# Fitting a helical minibinder to FliT

The binder covers a helical surface of the flagellar protein FliT from *Litoreibacter ponti*, where leucine, valine and threonine side chains lie among charged residues and asparagines. The binder itself has 74 residues and two helices. All structures and binding effects here are computed predictions, and none has been measured.

Target sequence: MGSLLRVLKEIRWRLDRMDWERISEHCTDAQAIVATLQSSSSVEISEEGSKALAGMATQMAWLSKLSDKALHEDGPIDQVKVKNMLNRNTLKATALQVELKEKALNA

Starting binder: VKKKKKKKKKRKKEYKKKIIAFAKKLLKIITKLVDIQDKIVEKQKDPEIVKKIVNIITKIIYAIIDLIDELFKA

In silico complex, binder last:
């Protein structure tokens, strides 16, 4: 969970600098972290948490494709929409972190 | 000495429960901030105002996330 939140922070920082190449790389890293979390048998994730992970993977794939298009000088990118999406994903990742911490305490 | 160790463990677990409860309250604040952001992006027509508000909300969200990380390290 800490790694995913760190990568989301890096994407946000790179977005302010319009560093689309780094954003695409970080989106790939985020997808790999989500895949690891989805496949982990040592962590009990709620159905809501599983849906959040799947949604995050889809949106990171979308942002990766958008970033690759931006490198080819496509039209303007809606940075506000991207920031809104990042904030929503950060919320979902944080909620999952809290859920996992609570479950670890109660185990 | 063993009795003291068991009491220390129980108090540490109680403290961690309070940390989780506080983190949940912080999470509710983040949820409200995201809801406000969604409404502003949808309804506000001035793109410069939208950019400023989204930037402020984003900074507050990450400050709260950093606080949650510090709570879990303690």
């Amino acid at each position: 969970m800490g790694s995913l939140l760190r990568v989301l922070k890096e994407i946000r920082w790179r977005l302010d600098r319009m560093d689309w190449e780094r954003i695409s790389e970080h989106c790939t890293d985020a997808q790999a972290i989500v895949a690891t979390l989805q496949s982990s048998s040592s962590v009990e994730i709620s159905e809501e948490g599983s849906k959040a992970l799947a949604g995050m993977a889809t949106q990171m794939a979308w942002l990766s494709k958008l970033s690759d298009k931006a490198l080819h000088e496509d039209g303007p990118i809606d940075q506000v929409k991207v920031k809104n999406m990042l904030n929503r994903n950060t919320l979902k990742a944080t909620a999952l972190q809290v859920e996992l911490k609570e479950k670890a305490l109660n185990a | 000495v063993k009795k003291k160790k068991k009491k220390k463990k129980k108090r540490k677990k109680e403290y961690k429960k309070k940390i989780i409860a506080f983190a949940k309250k912080l999470l509710k604040i983040i949820t409200k901030l995201v809801d406000i952001q969604d409404k502003i992006v949808e309804k506000q027509k001035d793109p410069e105002i939208v950019k400023k508000i989204v930037n402020i909300i984003t900074k507050i969200i990450y400050a709260i996330i950093d606080l949650i990380d510090e709570l879990f390290k303690a």

Each round is compared with the working design, the best binder up to that point.

## Round 1: K32A

Binder K32, on helix 1, has no lasting contact with FliT. What verdict would you give K32A?

Neutral; predicted binding is flat. Alanine makes no steady contact either, and the starting binder remains the working design.

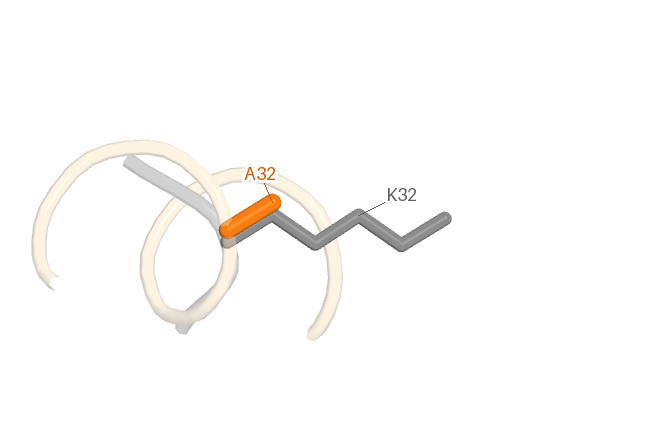
K32A, with the old side chain gray and the new one orange; target residues, otherwise blue, are too distant to appear. Each close-up shows one of several predicted models, with close polar atoms joined by dashes; the description keeps to bonds found in a majority of the models.

## Round 2: L27F/T31Y

On helix 1, L27 rests against target T94 and A95, while T31 grazes target L91. Does L27F/T31Y affect binding?

It seems to: predicted binding weakens sharply, and the pair is dropped. F27 adds target L91 and V98, and Y31 leans on L91, but binder I20, K24 and F72 lose contacts. The rings may prop the binder away from FliT, though their effects cannot be separated here.

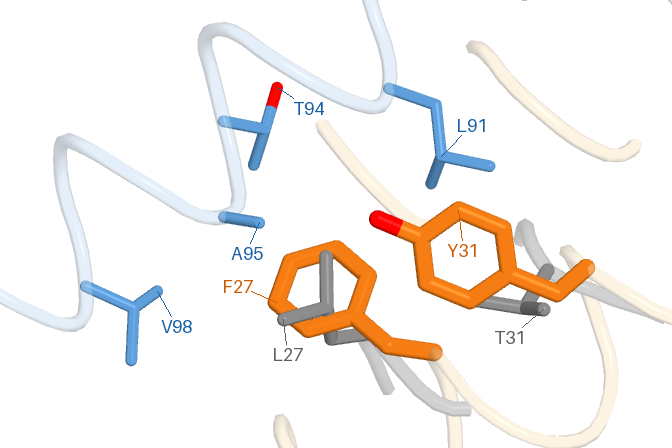
L27F/T31Y beside target L91, T94, A95 and V98.

## Round 3: V34W

Binder V34, on helix 1, sits against target L91. Is V34W tolerated without loss of predicted affinity?

No, modelled affinity falls, so valine stays. Tryptophan touches target N87 and L91, and binder Y62 also reaches N87, but binder Q37 loses its hydrogen bonds to N84 and N87. The large ring probably crowds this polar patch.

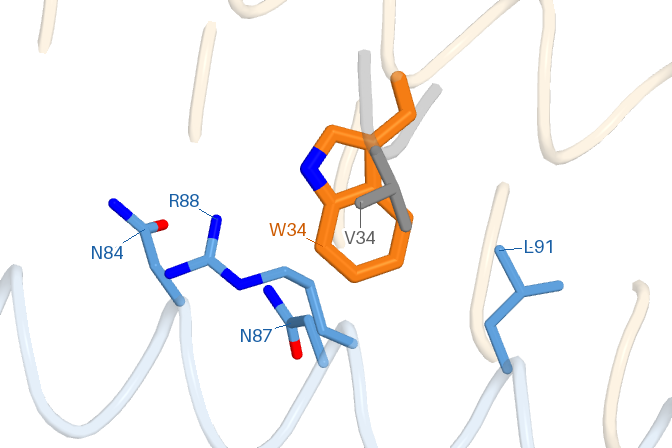
V34W with target N84, N87, R88 and L91.

## Round 4: F72M

Near the end of helix 2, F72 meets target Q97, V98 and K101. What happens to binding in the F72M variant?

It is predicted to go up, and F72M joins the working design. Methionine keeps those partners and adds a backbone hydrogen bond with K101. Binder A23 and V54 now meet target V98 and V80, and binder D35 forms a salt bridge with R88, although K24 leaves target V98 and Q37 leaves target N84. A flexible hydrophobic chain may let the helices settle better than a rigid ring does.

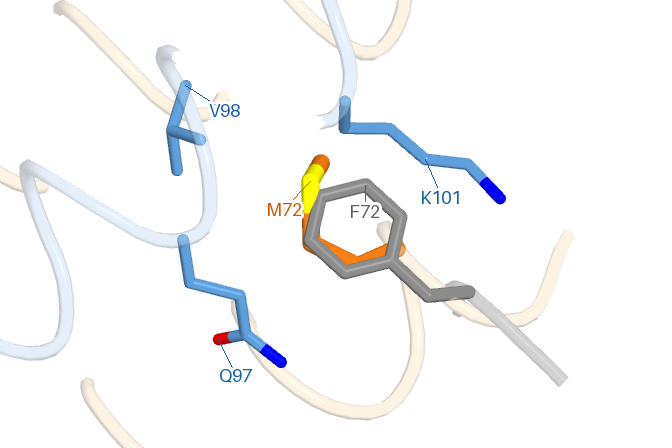
F72M beside target Q97, V98 and K101.

## Round 5: L27K/T58E

Binder L27 now covers target T94, A95 and V98, while T58, on helix 2, touches target K83 and hydrogen-bonds to N87. How would you judge L27K/T58E?

Unfavourable; predicted binding drops steeply, and neither swap is kept. E58 gains salt bridges to target R12 and K83, but K27 retains only A95, and binder V34 and D35 lose target R88. Putting a charge on a largely nonpolar patch plausibly costs more than the new bridges repay, though either swap could be responsible.

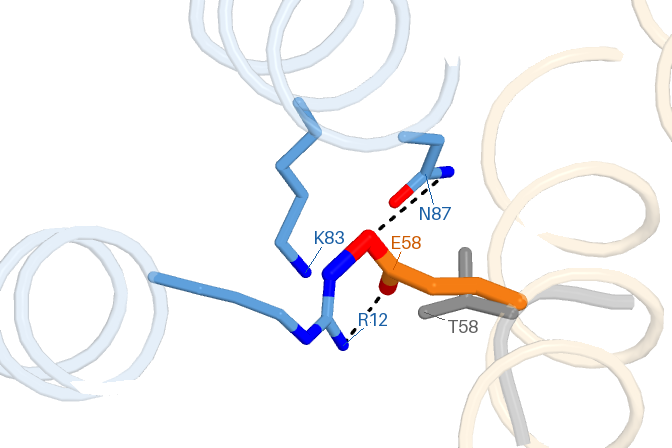
T58E with target R12, K83 and N87.

## Round 6: K16Q/D69E

K16, on helix 1, lies against target L105, and D69, on helix 2, hydrogen-bonds to target Q97. Does K16Q/D69E change binding?

It seems to: predicted binding improves, and both swaps are carried forward. Q16 still meets L105, while E69 trades Q97 for contact with target L5 and a salt bridge to K9. Glutamate's extra reach is a plausible explanation, but the gain belongs to the pair.

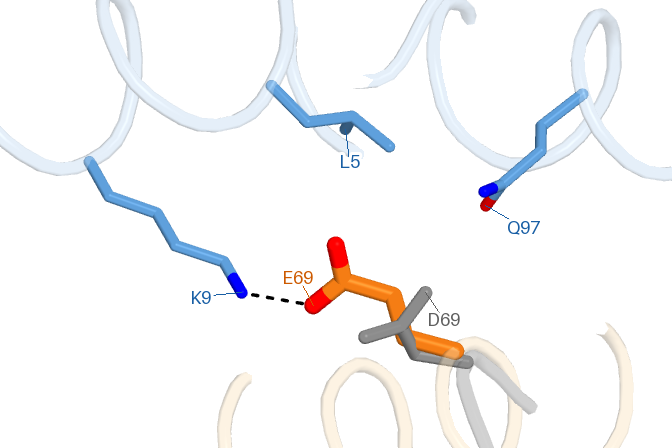
D69E with target L5, K9 and Q97.

## Round 7: K24H/E69F

K24, on helix 1, forms a salt bridge with target E102, while binder E69 pairs with K9 and touches L5. Is K24H/E69F tolerated?

No, much predicted affinity is lost, and the pair is discarded. H24 touches target V98 and hydrogen-bonds to E102, and F69 lies against target L5, T94 and Q97. These contacts apparently cannot replace the lost charge pairing.

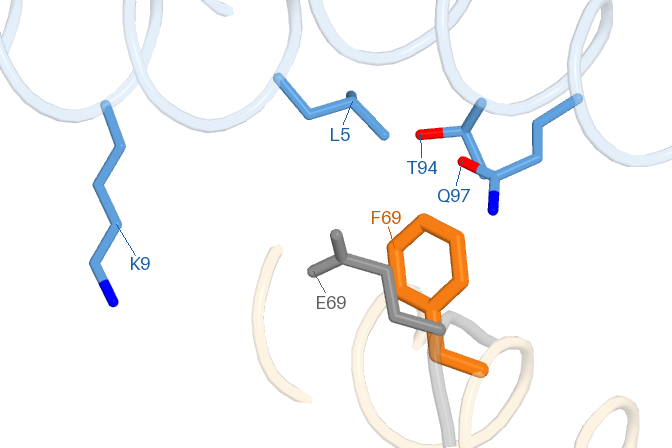
E69F among target L5, K9, T94 and Q97.

## Round 8: V41I

V41, on helix 1, only brushes target V80 and N84. What happens to binding with V41I?

It is expected to stay put, so valine remains. Isoleucine meets both residues more fully, and binder D38 gains a hydrogen bond to N84. The added contacts do not explain the flat result.

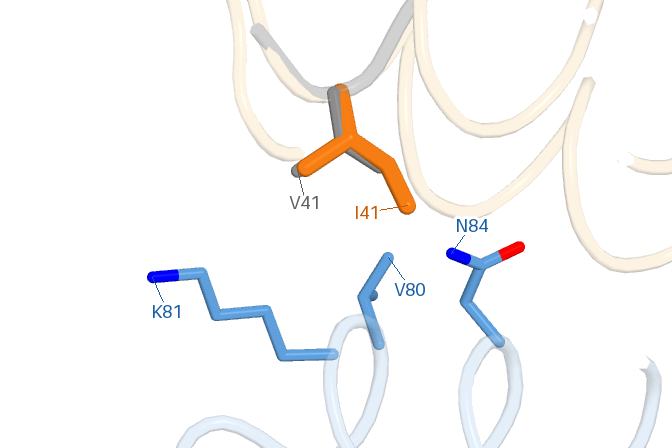
V41I near target V80, K81 and N84.

## Round 9: I20V

I20, on helix 1, rests on target K101 and E102. What is your verdict on I20V?

Neutral; computed binding is level, and I20 stays. The shorter valine keeps only E102, while binder K13 gains a hydrogen bond to the backbone of target L105. The changes may offset each other.

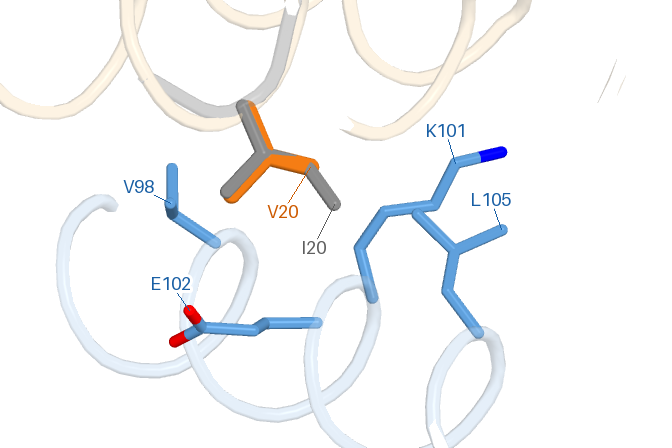
I20V with target V98, K101, E102 and L105.

## Round 10: K59V/L67R

Neither K59 nor L67, both on helix 2, steadily touches FliT. Does K59V/L67R affect binding?

It doesn't appear to in the prediction, and the pair is set aside. Neither new side chain engages the target, which probably explains the indifference.

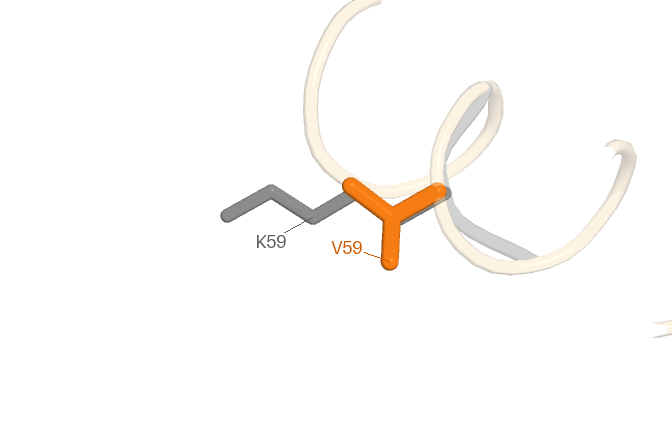
K59V, with no target residue near enough to show.

## Round 11: Y62D/I65H

On helix 2, Y62 lies against target K9, R12 and T90 and hydrogen-bonds to N87 and T90. Binder I65 also touches T90. Is Y62D/I65H tolerated?

No, predicted affinity declines, and both swaps are dropped. D62 makes only a salt bridge to R12, H65 keeps T90 and hydrogen-bonds to target T94, and binder E69 loses L5. Losing tyrosine's broad ring and its hydroxyl is a likely cost, although histidine may contribute.

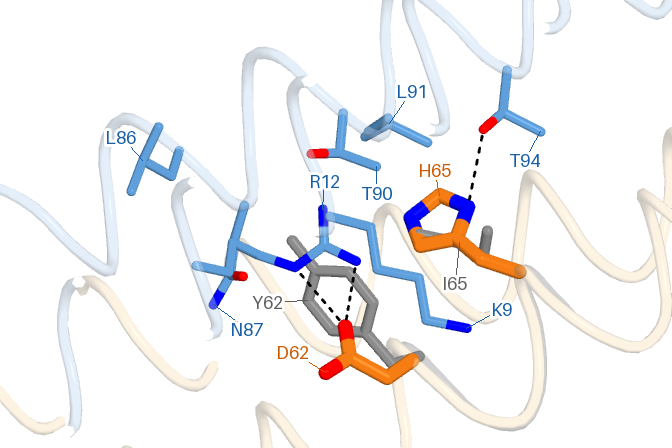
Y62D/I65H with target residues including K9, R12, N87, T90 and T94.

## Round 12: T31A

Binder T31 makes only glancing contact with target L91. What happens to binding in the T31A variant?

It is predicted to hold steady, and T31 is retained. Alanine skims L91 in the same way, suggesting that threonine's hydroxyl adds little.

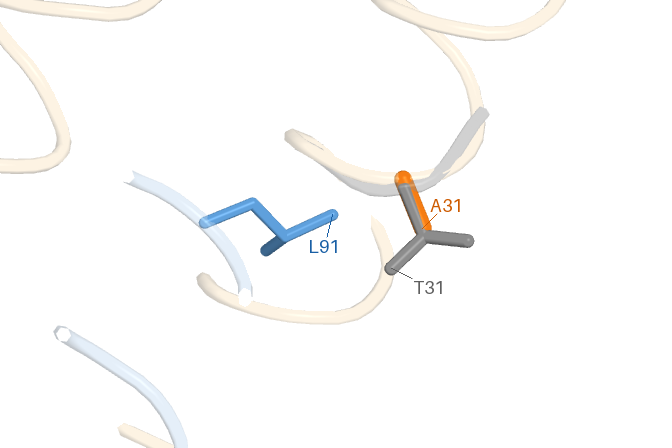
T31A beside target L91.

## Round 13: V34I/I65V

Binder V34 now contacts target N87 and R88, and I65 meets target T90. What verdict does V34I/I65V deserve?

Neutral; modelled binding is flat, and the working design stands. I34 adds target L91 and V65 keeps T90. Elsewhere, binder Q37 gains a hydrogen bond to N84 while D35 loses its bridge to R88, so gains and losses may balance.

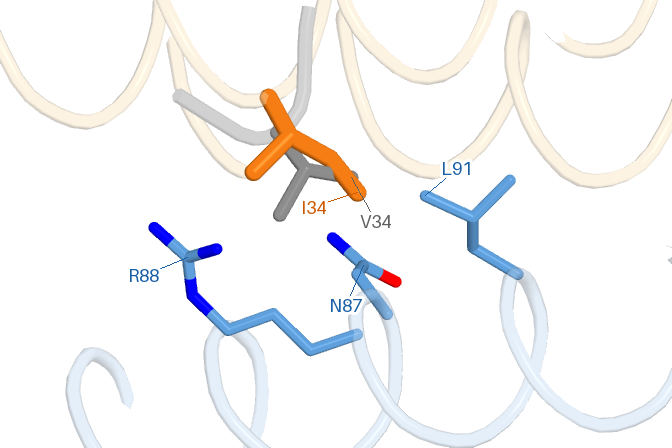
V34I with target N87, R88 and L91.

## Round 14: A74V

A74, the binder's last residue, lies beyond helix 2 and scarcely reaches target K101. Does A74V alter binding?

Not in the prediction, so alanine stays. Valine is just as marginal a neighbour of K101, probably too peripheral to matter.

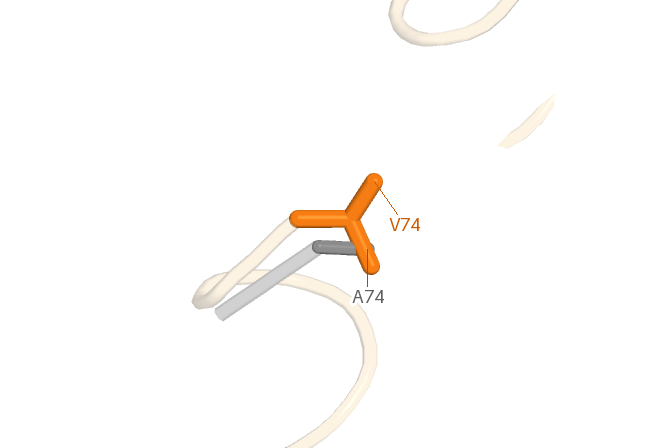
A74V, with no target residue close enough to draw.

## Round 15: T31F

Binder T31 sits at the fringe of target L91. Is T31F tolerated without loss of predicted affinity?

No, computed affinity falls, and the swap is rejected. Phenylalanine contacts target L91 and A95, and binder V41 reaches V80, so the contacts alone do not explain the loss. Since alanine is tolerated and the pair containing T31Y fares badly, there may be too little room for a ring.

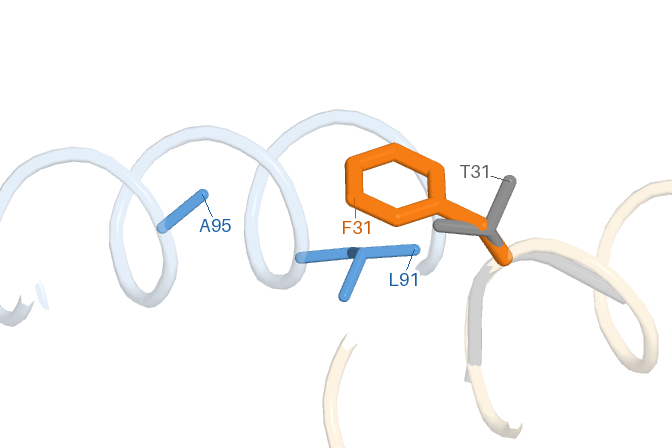
T31F against target L91 and A95.

## Round 16: I65V

Binder I65 leans on target T90. What happens to binding with I65V alone?

It is expected to stay level, and I65 remains. Valine preserves the T90 contact, and binder Q37, V54 and T58 gain contacts with target N84, K83 and N87, respectively. A smaller branched side chain seems sufficient.

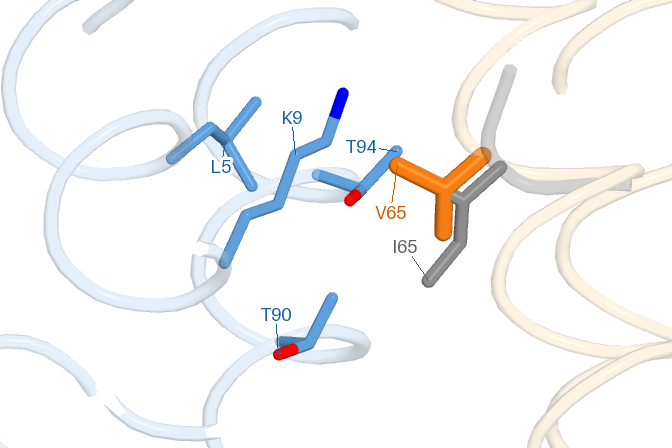
I65V with target L5, K9, T90 and T94.

## Round 17: K6L

K6, early in helix 1, has no stable partner on FliT. How would you rate K6L?

Neutral; predicted binding is unchanged, and K6 stays. Leucine also finds no partner, so its hydrophobic surface probably goes unused.

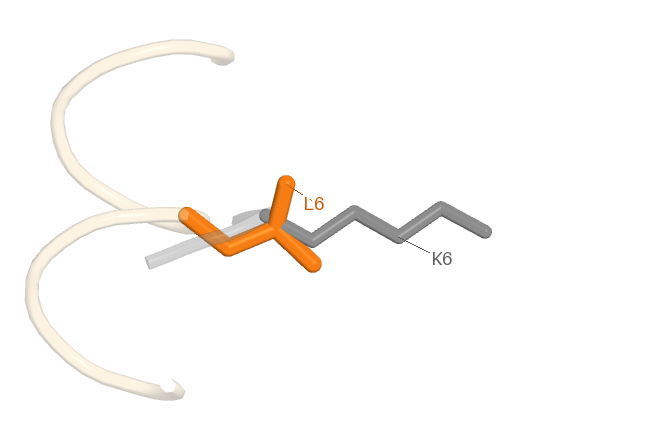
K6L, with no target residue within drawing range.

## Round 18: K59V

Binder K59 makes no sustained contact with the target. Does K59V alone affect binding?

It doesn't appear to: predicted binding holds, and the swap is not kept. Valine also stays clear of FliT, consistent with the result for K59V/L67R.

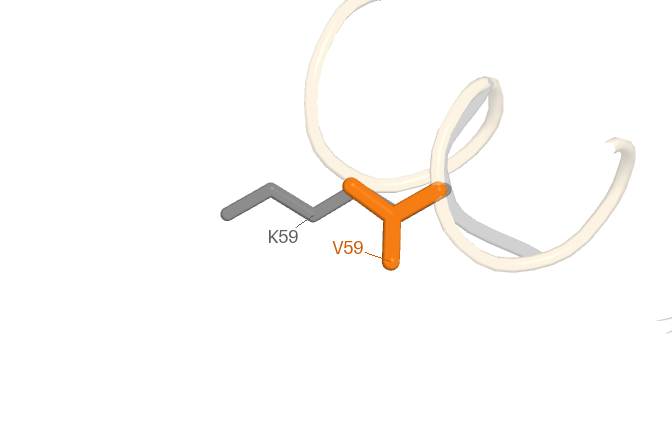
K59V, too far from the target for any of its residues to appear.

## The resulting design

The best design overall is K16Q/D69E/F72M, which is predicted to bind far better than the starting binder.

Final sequence: VKKKKKKKKKRKKEYQKKIIAFAKKLLKIITKLVDIQDKIVEKQKDPEIVKKIVNIITKIIYAIIDLIEELMKA

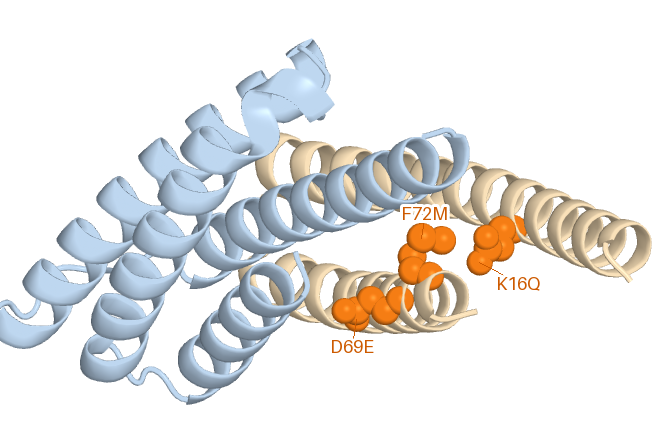
The whole complex, with FliT pale blue, the binder pale orange and the side chains changed by K16Q/D69E/F72M as orange spheres.

## What FliT wants from a binder

Along helix 1, the predictions favour moderately sized aliphatic side chains: L27 against target T94, A95 and V98, I30 against target L91, and valine or isoleucine at 34. Position 31 suits a small residue. Charge pairs flank this stretch, with binder K24 facing target E102 and binder D35 and D38 facing target R88.

Along helix 2, they favour flexible methionine at 72, against target Q97, V98 and K101, and accept isoleucine or valine at 65. Paired swaps give less direct support for threonine at 58 and tyrosine at 62, both hydrogen-bonding to target N87, and for glutamate at 69 reaching target K9, together with glutamine at binder position 16.

The predictions argue against aromatic bulk at 31 and 34, and against combinations that put charge at 27 and 58, replace Y62 and I65 with polar residues, or remove the salt bridges at 24 and 69. Swaps at 6, 32, 59, 67 and 74 make little predicted difference. A side chain that touches more of FliT does not reliably improve predicted binding, so weigh each new contact against what it disturbs.